The binder, a nanobody, covers a surface of a type II toxin-antitoxin system RelE/ParE family toxin where a hydrophobic helical patch adjoins the N-terminal segment and several charged side chains.

Target: MIRSFANKQTKNVFLGIREKTVPDHLVTRARAKLDRINYAKELRDLNTPTGNRLERLVGVREERYSIRVSRGWRICFTWKDGDALNVDLNNHYK

Starting binder: DVQLVESGGGLVQPGGSLRLSCAASESIFRKNLIAWYRQGPGEQRELVAVIINPENYYYADSVKGRFTISRDNAKNMVYLLMSNLRPEDTAVYYCNRIRPGPWGQGTQVTVSS

Predicted structure:
Amino acid sequence: MIRSFANKQTKNVFLGIREKTVPDHLVTRARAKLDRINYAKELRDLNTPTGNRLERLVGVREERYSIRVSRGWRICFTWKDGDALNVDLNNHYK
Amino acid sequence: DVQLVESGGGLVQPGGSLRLSCAASESIFRKNLIAWYRQGPGEQRELVAVIINPENYYYADSVKGRFTISRDNAKNMVYLLMSNLRPEDTAVYYCNRIRPGPWGQGTQVTVSS
Repeated sequence: MIRSFANKQTKNVFLGIREKTVPDHLVTRARAKLDRINYAKELRDLNTPTGNRLERLVGVREERYSIRVSRGWRICFTWKDGDALNVDLNNHYK
Repeated sequence: DVQLVESGGGLVQPGGSLRLSCAASESIFRKNLIAWYRQGPGEQRELVAVIINPENYYYADSVKGRFTISRDNAKNMVYLLMSNLRPEDTAVYYCNRIRPGPWGQGTQVTVSS
């Protein structure tokens, strides 16, 4: 389950609260992806659908992963003991 | 699917308290995050409170410190304890999933002197 969010923006998107910094057209997809993370029992559950592009992030000490929401938008999270920590919806890929 | 049913609203003076109840079917209660929303006169419906998990809650800034959300898993109930009520808390209160399904009738809370 999701235990924590990295920022208020990501928590608000998950809760259905409007965020000006997230384009309206991807909010529904972002929420669906966040729901998949929240209900995943193990990390491999996030390999499906294949459009997730589940990747382990390099250069960090935690086991940190990302899944794709759309072109330029990903959700990053640390995976620990069946939980997702510091969940972060971001647009580092423009 | 079975409805979510709100109850416990009423007329109360400023500074008063009410406890709202949300009755859910077992299937809805078990499979969803249940939240409280409200809609004041001429306003958009807003999220008031939700339990995301036992360690992570949400409260709207306008109710923080005054409202408490809780749940009873044995009864499939979600509650909103409202304390130190103010006139701006006057609204129809609704419970729904955080990915909303059909809205119920709600329960009217009126705070007036």

Numbering is sequential along each chain, not an antibody scheme. All structures and binding outcomes here are computed predictions, not experimental findings.

## Design 1

I34L, N53S and I98L together are a predicted gain for binding. In CDR2, S53 keeps the hydrogen bond to the target's I2 backbone and adds packing against M1 and R3. In CDR3, L98 reaches target L15 as well as F14, while CDR1 position 34 makes no steady contact either way. A closer fit may explain the gain, though no mutation is isolated. This becomes the working design.

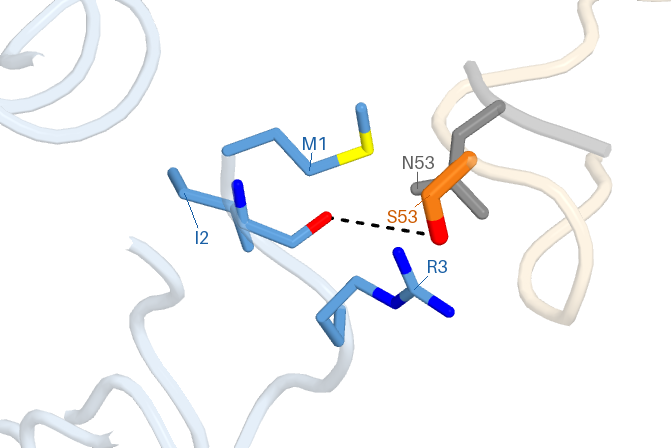
N53->S beside target M1, I2 and R3, with the old side chain gray, the new one orange and target residues blue. These views use one predicted model apiece and draw its polar contacts as dashes; some don't hold up in repeat predictions, and the text doesn't count them.

## Design 2

K31->I, L33->T and P100->G are worth a look, because they impair modelled binding. In CDR1, T33 trades packing on target F14 for hydrogen bonds to Y39, perhaps a poor exchange for covering an aromatic ring. Binder position 31 still only grazes the target, and 100 has no steady contact. The working design stays.

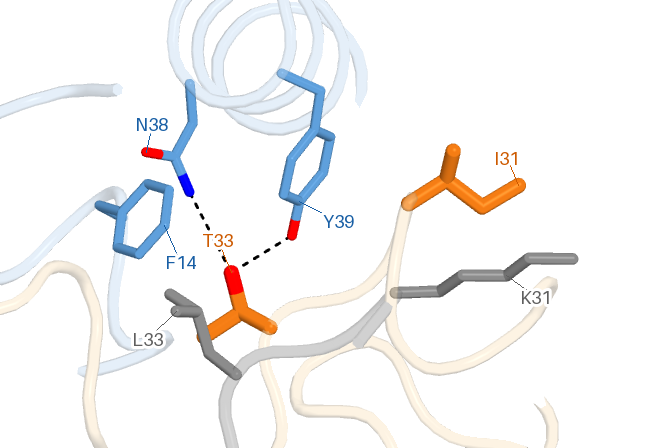
L33->T and K31->I with target F14, N38 and Y39.

## Design 3

Calculations indicate that I28->L, L34->M and N56->S strongly disfavor complex formation. In CDR2, N56 hydrogen-bonds to target K11 and the R3 backbone and rests on F5, whereas the shorter serine hardly reaches them. Neither CDR1 position makes steady contact, so position 56 is the likeliest cause. The set is dropped.

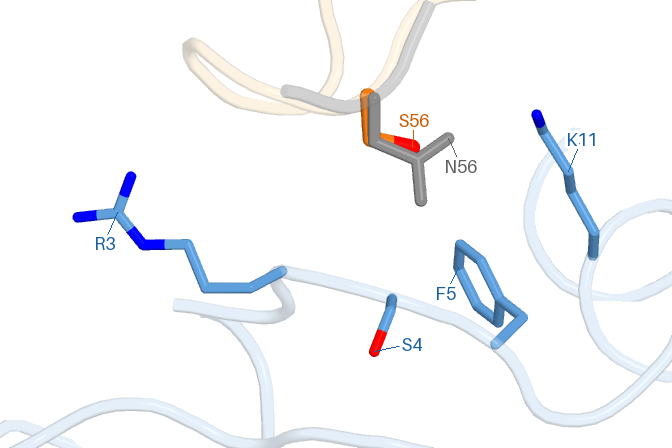
N56->S with target R3, S4, F5 and K11.

## Design 4

Taken as a set, N56->R, L98->G and R99->K appear to disfavor predicted binding severely. The variant cannot be placed reliably, so only the old contacts offer clues. At risk are the N56 hydrogen bonds, the L98 packing, and the links from CDR3's R99 to target D35 and the F14 backbone. None of the mutations is kept.

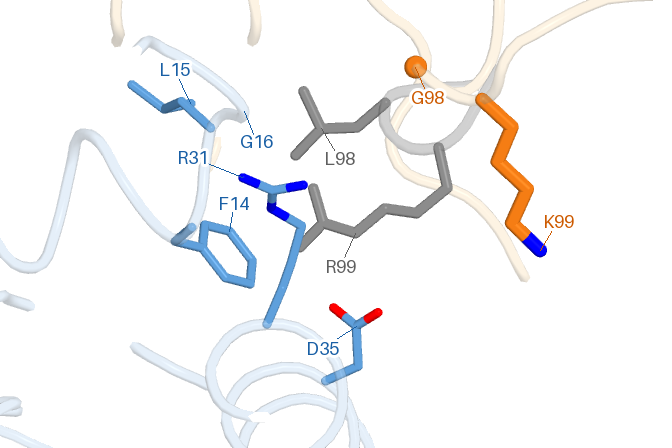
R99->K and L98->G, laid onto the working design's pose, with target F14, L15, G16, R31 and D35.

## Design 5

With P54->Q, N56->R and Y58->L, all in CDR2, the modelled grip on the target loosens sharply. No dependable binding geometry emerges. Arginine may be too long for the site N56 occupies, and leucine may cover target L15 and I17 less well than the tyrosine ring. The working design is unchanged.

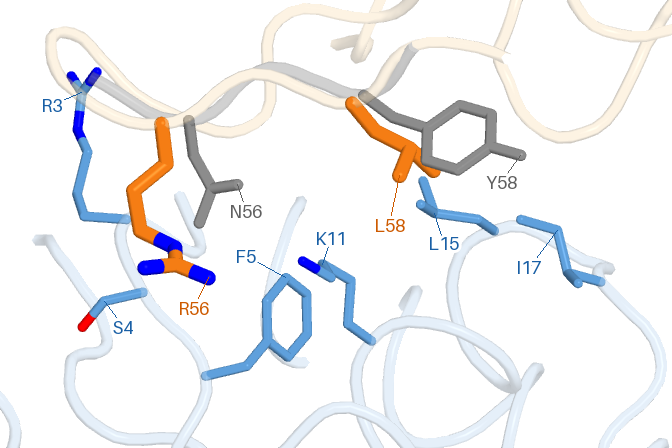
N56->R and Y58->L with target R3, S4, F5, K11, L15 and I17.

## Design 6

The model suggests that K31->L, S53->Q and E55->T leave affinity far lower than before. Binder Q53 still touches target M1 but loses the I2 backbone hydrogen bond, possibly because it is too long. T55 cannot form the salt bridge to target R3, and the binder's I52 and N56 both slip off target F5. The set is discarded.

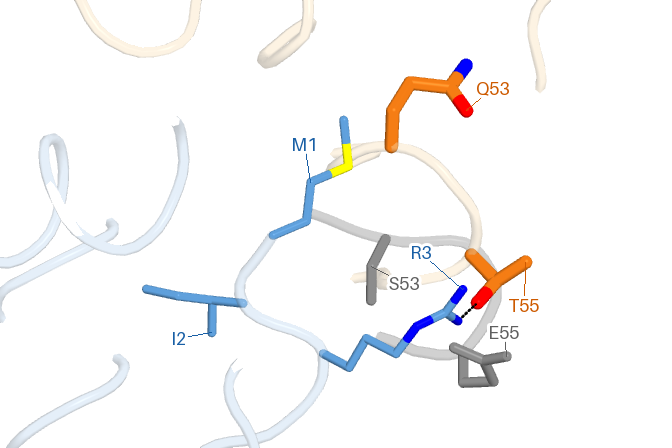
S53->Q and E55->T with target M1, I2 and R3.

## Design 7

K31->R, L33->V and Y58->N amount to a large predicted loss for binding. The small, polar N58 retains target L15 but gives up I17, and binder E55 loses its salt bridge. V33 still sits on target F14 and binder position 31 remains marginal, making the missing ring a plausible cause. Nothing carries forward.

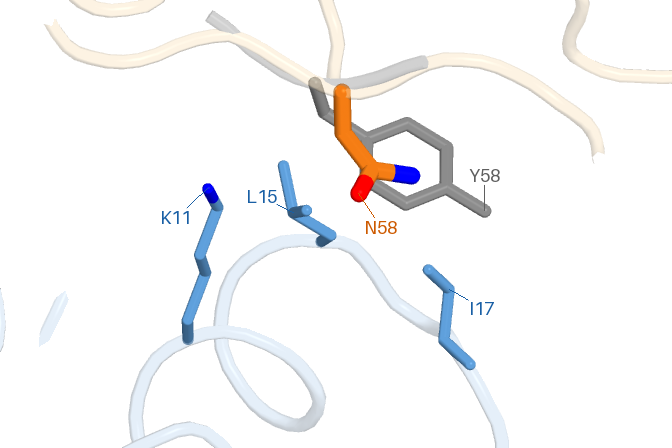
Y58->N with target K11, L15 and I17.

## Design 8

N32->D, L33->V and E55->D are worth a look, because they improve modelled binding. In CDR1, D32 hydrogen-bonds to target Y39, which asparagine only brushes. The shorter V33 and D55 preserve the packing on target F14 and the salt bridge to R3, respectively. Binder K31 also settles against target M1 and Y39 and gains a backbone hydrogen bond to N38, suggesting that the whole loop seats better. This becomes the working design.

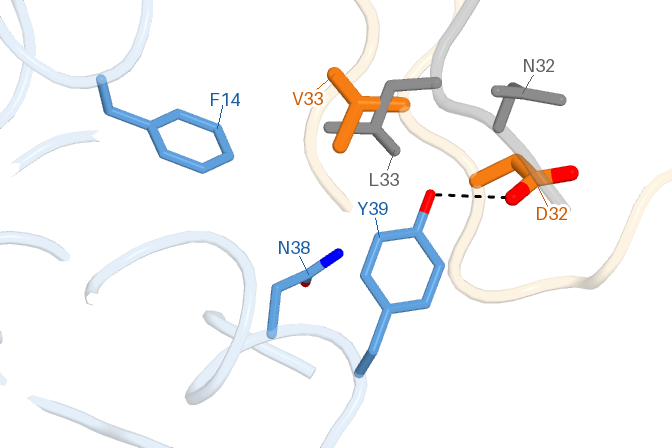
L33->V and N32->D with target F14, N38 and Y39.

## Design 9

Calculations indicate that I52->V, D55->G and L98->F heavily disfavor complex formation. The variant's placement is uncertain. Binder I52 (CDR2) and L98 both lie on target F14 and L15, so shrinking one and enlarging the other may spoil a shared fit. Glycine also removes the charge facing target R3. The working design stays.

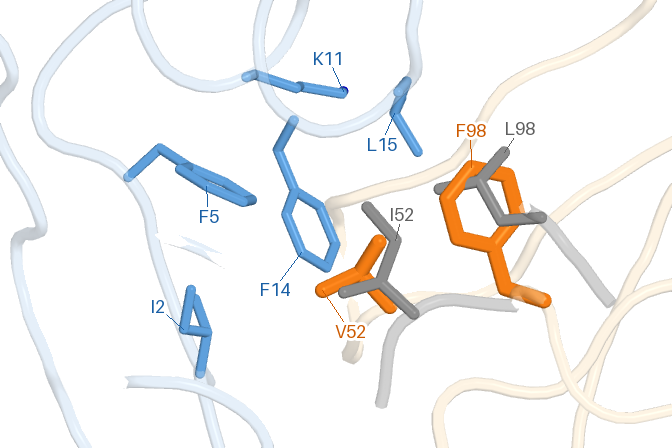
I52->V and L98->F with target I2, F5, K11, F14 and L15.

## Design 10

Taken together, V50->Y, S53->G and L98->I appear strongly unfavorable for predicted binding. With no trustworthy structure, any explanation is tentative. Tyrosine may crowd the spot where CDR2's V50 meets target L15, while glycine removes the side chain beside target M1 and R3. The set is dropped.

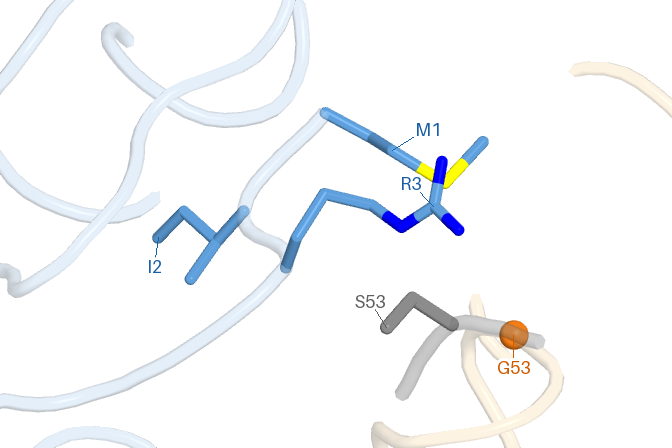
S53->G, laid onto the working design's pose, with target M1, I2 and R3.

## Design 11

The computed grip of the R30->L, S53->V and R99->E variant loosens greatly. The model settles on no reliable complex. Glutamate at 99 would face target D35 with a like charge, turning a salt bridge into likely repulsion, though changes at binder positions 30 and 53, both against target M1, may contribute. None is kept.

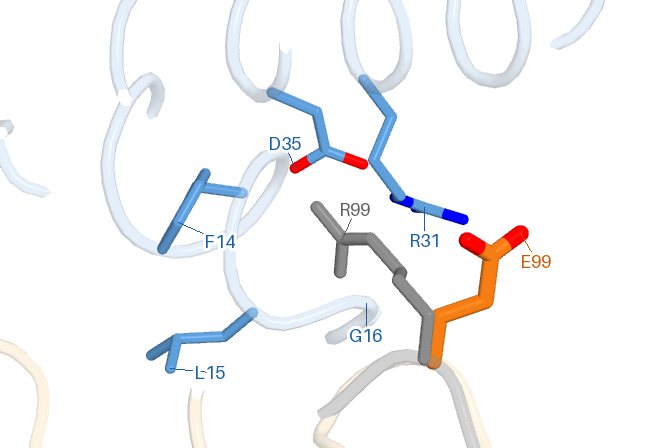
R99->E, laid onto the working design's pose, with target F14, L15, G16, R31 and D35.

## Design 12

The model suggests that D32->E, Y58->W and R99->I leave affinity much lower. I99 lies against target R31 and D35 but forms neither the salt bridge nor the hydrogen bond to the F14 backbone. E32 loses the bond to target Y39. W58 adds contact with target K11, apparently too little to offset these polar losses. The working design holds.

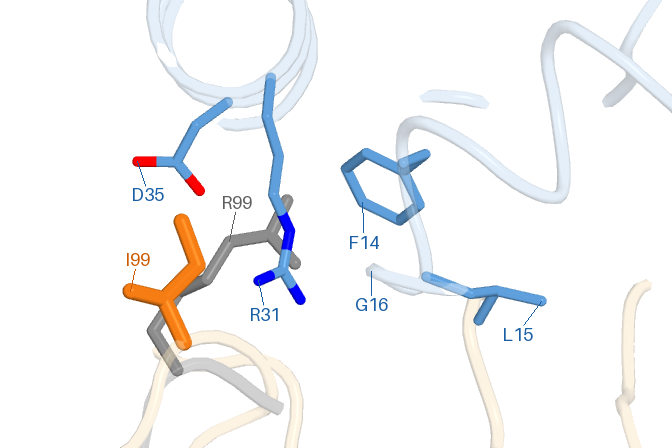
R99->I with target F14, L15, G16, R31 and D35.

## Design 13

R30->W, K31->P and D55->G are, by prediction, close to a non-event for binding. In CDR1, W30 keeps contact with target M1, and P31 still engages M1, N38 and Y39. G55 loses the salt bridge to target R3, so that bridge is either dispensable or offset, perhaps by binder P54 newly resting on target M1 and R3. The mutations are not adopted.

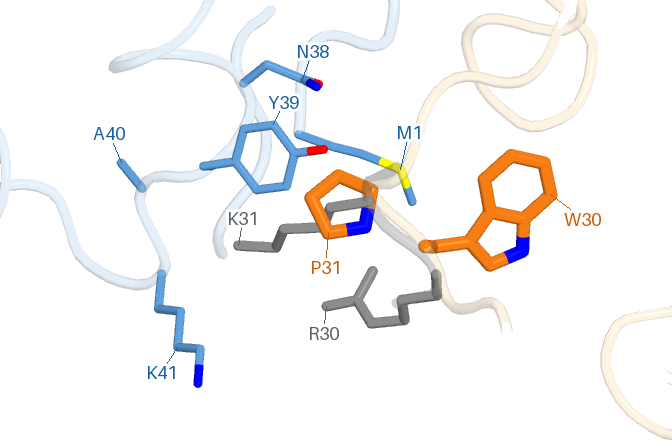
K31->P and R30->W with target M1, N38, Y39, A40 and K41.

## Design 14

V33->G, N56->S and Y57->F are worth a look, because they badly impair modelled binding. G33 lets go of target F14, S56 again lacks asparagine's hydrogen bonds, and CDR2's F57 loses a backbone hydrogen bond to target K11. Binder K31 also sheds contacts with target N38 and Y39, so the damage seems to span both loops. The set is discarded.

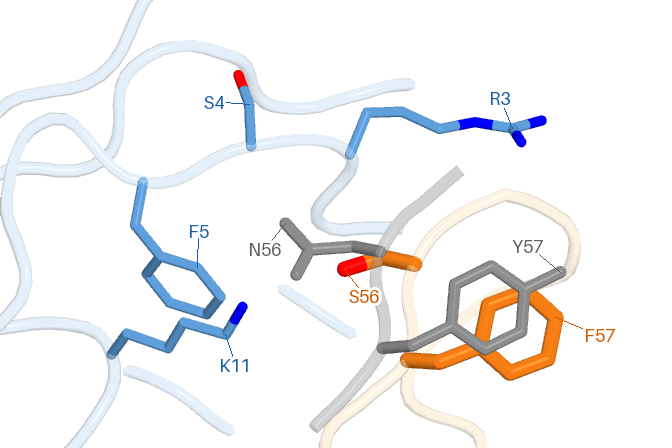
N56->S and Y57->F with target R3, S4, F5 and K11.

## Design 15

Calculations indicate that R30->K, P54->V and Y58->R strongly disfavor complex formation. No credible bound structure is available to explain why. Arginine at 58 would bring charge to the target's hydrophobic L15 and I17, and losing proline may relax the shape of CDR2. The working design stays.

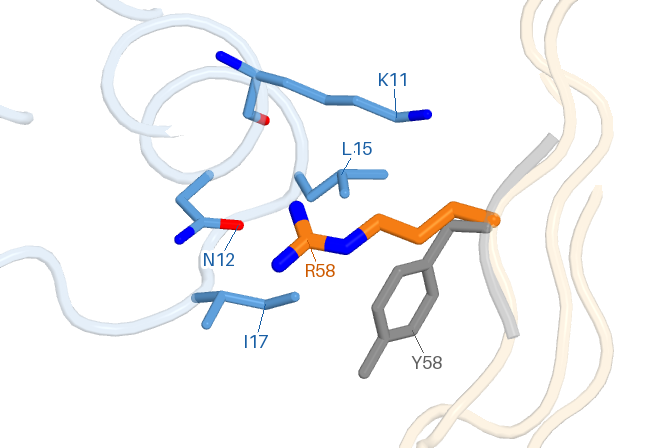
Y58->R, laid onto the working design's pose, with target K11, N12, L15 and I17.

## Design 16

As a group, V33->M, N56->E and L98->I appear to disfavor predicted binding greatly. E56 gains a salt bridge to target K11 and touches S4, but gives up the R3 backbone bond and F5. I98 loses target F14, and binder K31 loses contacts too, even as M33 reaches target I2. The new charge pair seemingly cannot make up for the disturbed fit, and the set is dropped.

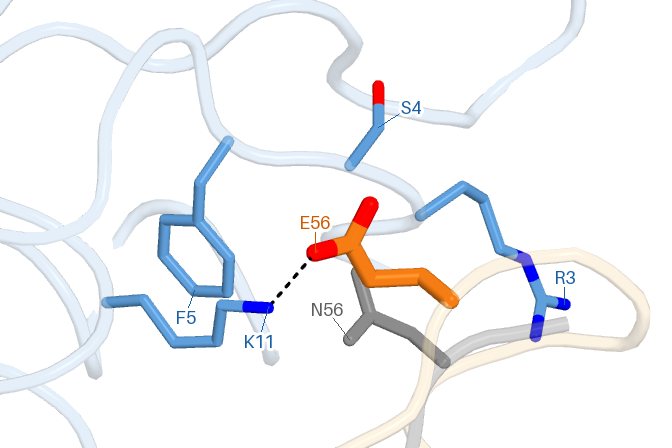
N56->E with target R3, S4, F5 and K11.

## What the target wants

The best overall is design 8, predicted to bind far better than the start. It carries N32->D, L33->V, I34->L, N53->S, E55->D and I98->L.

Final binder: DVQLVESGGGLVQPGGSLRLSCAASESIFRKDVLAWYRQGPGEQRELVAVIISPDNYYYADSVKGRFTISRDNAKNMVYLLMSNLRPEDTAVYYCNRLRPGPWGQGTQVTVSS

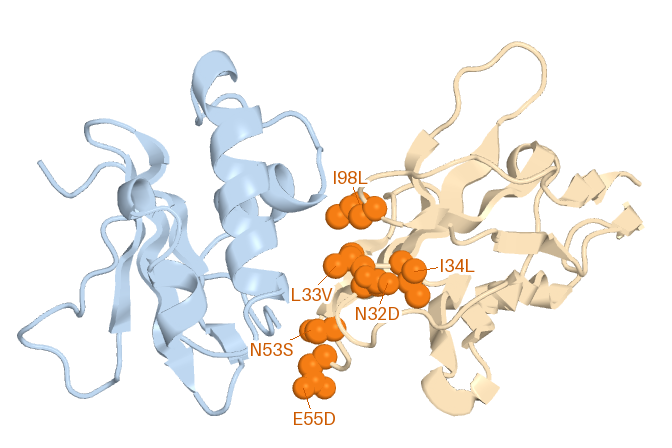
The final complex, with the target pale blue, the binder pale orange and side chains that differ from the start as orange spheres.

Because mutations come in groups, preferences at single positions are inferences. The predictions favor covering target F14, L15 and I17 with medium-sized aliphatic side chains at binder positions 33, 50, 52 and 98, plus tyrosine at 58.

Around that patch, they favor polar groups of the proper reach: D32 for target Y39, S53 for the target's I2 backbone, N56 for target K11 and the R3 backbone, and R99 for target D35 and the F14 backbone. Binder positions 30, 31 and 55 look more tolerant.

The predictions argue against replacing N56 or R99, putting glycine at 33 or 98, adding aromatic bulk at 50 or 98, and removing the ring at 58.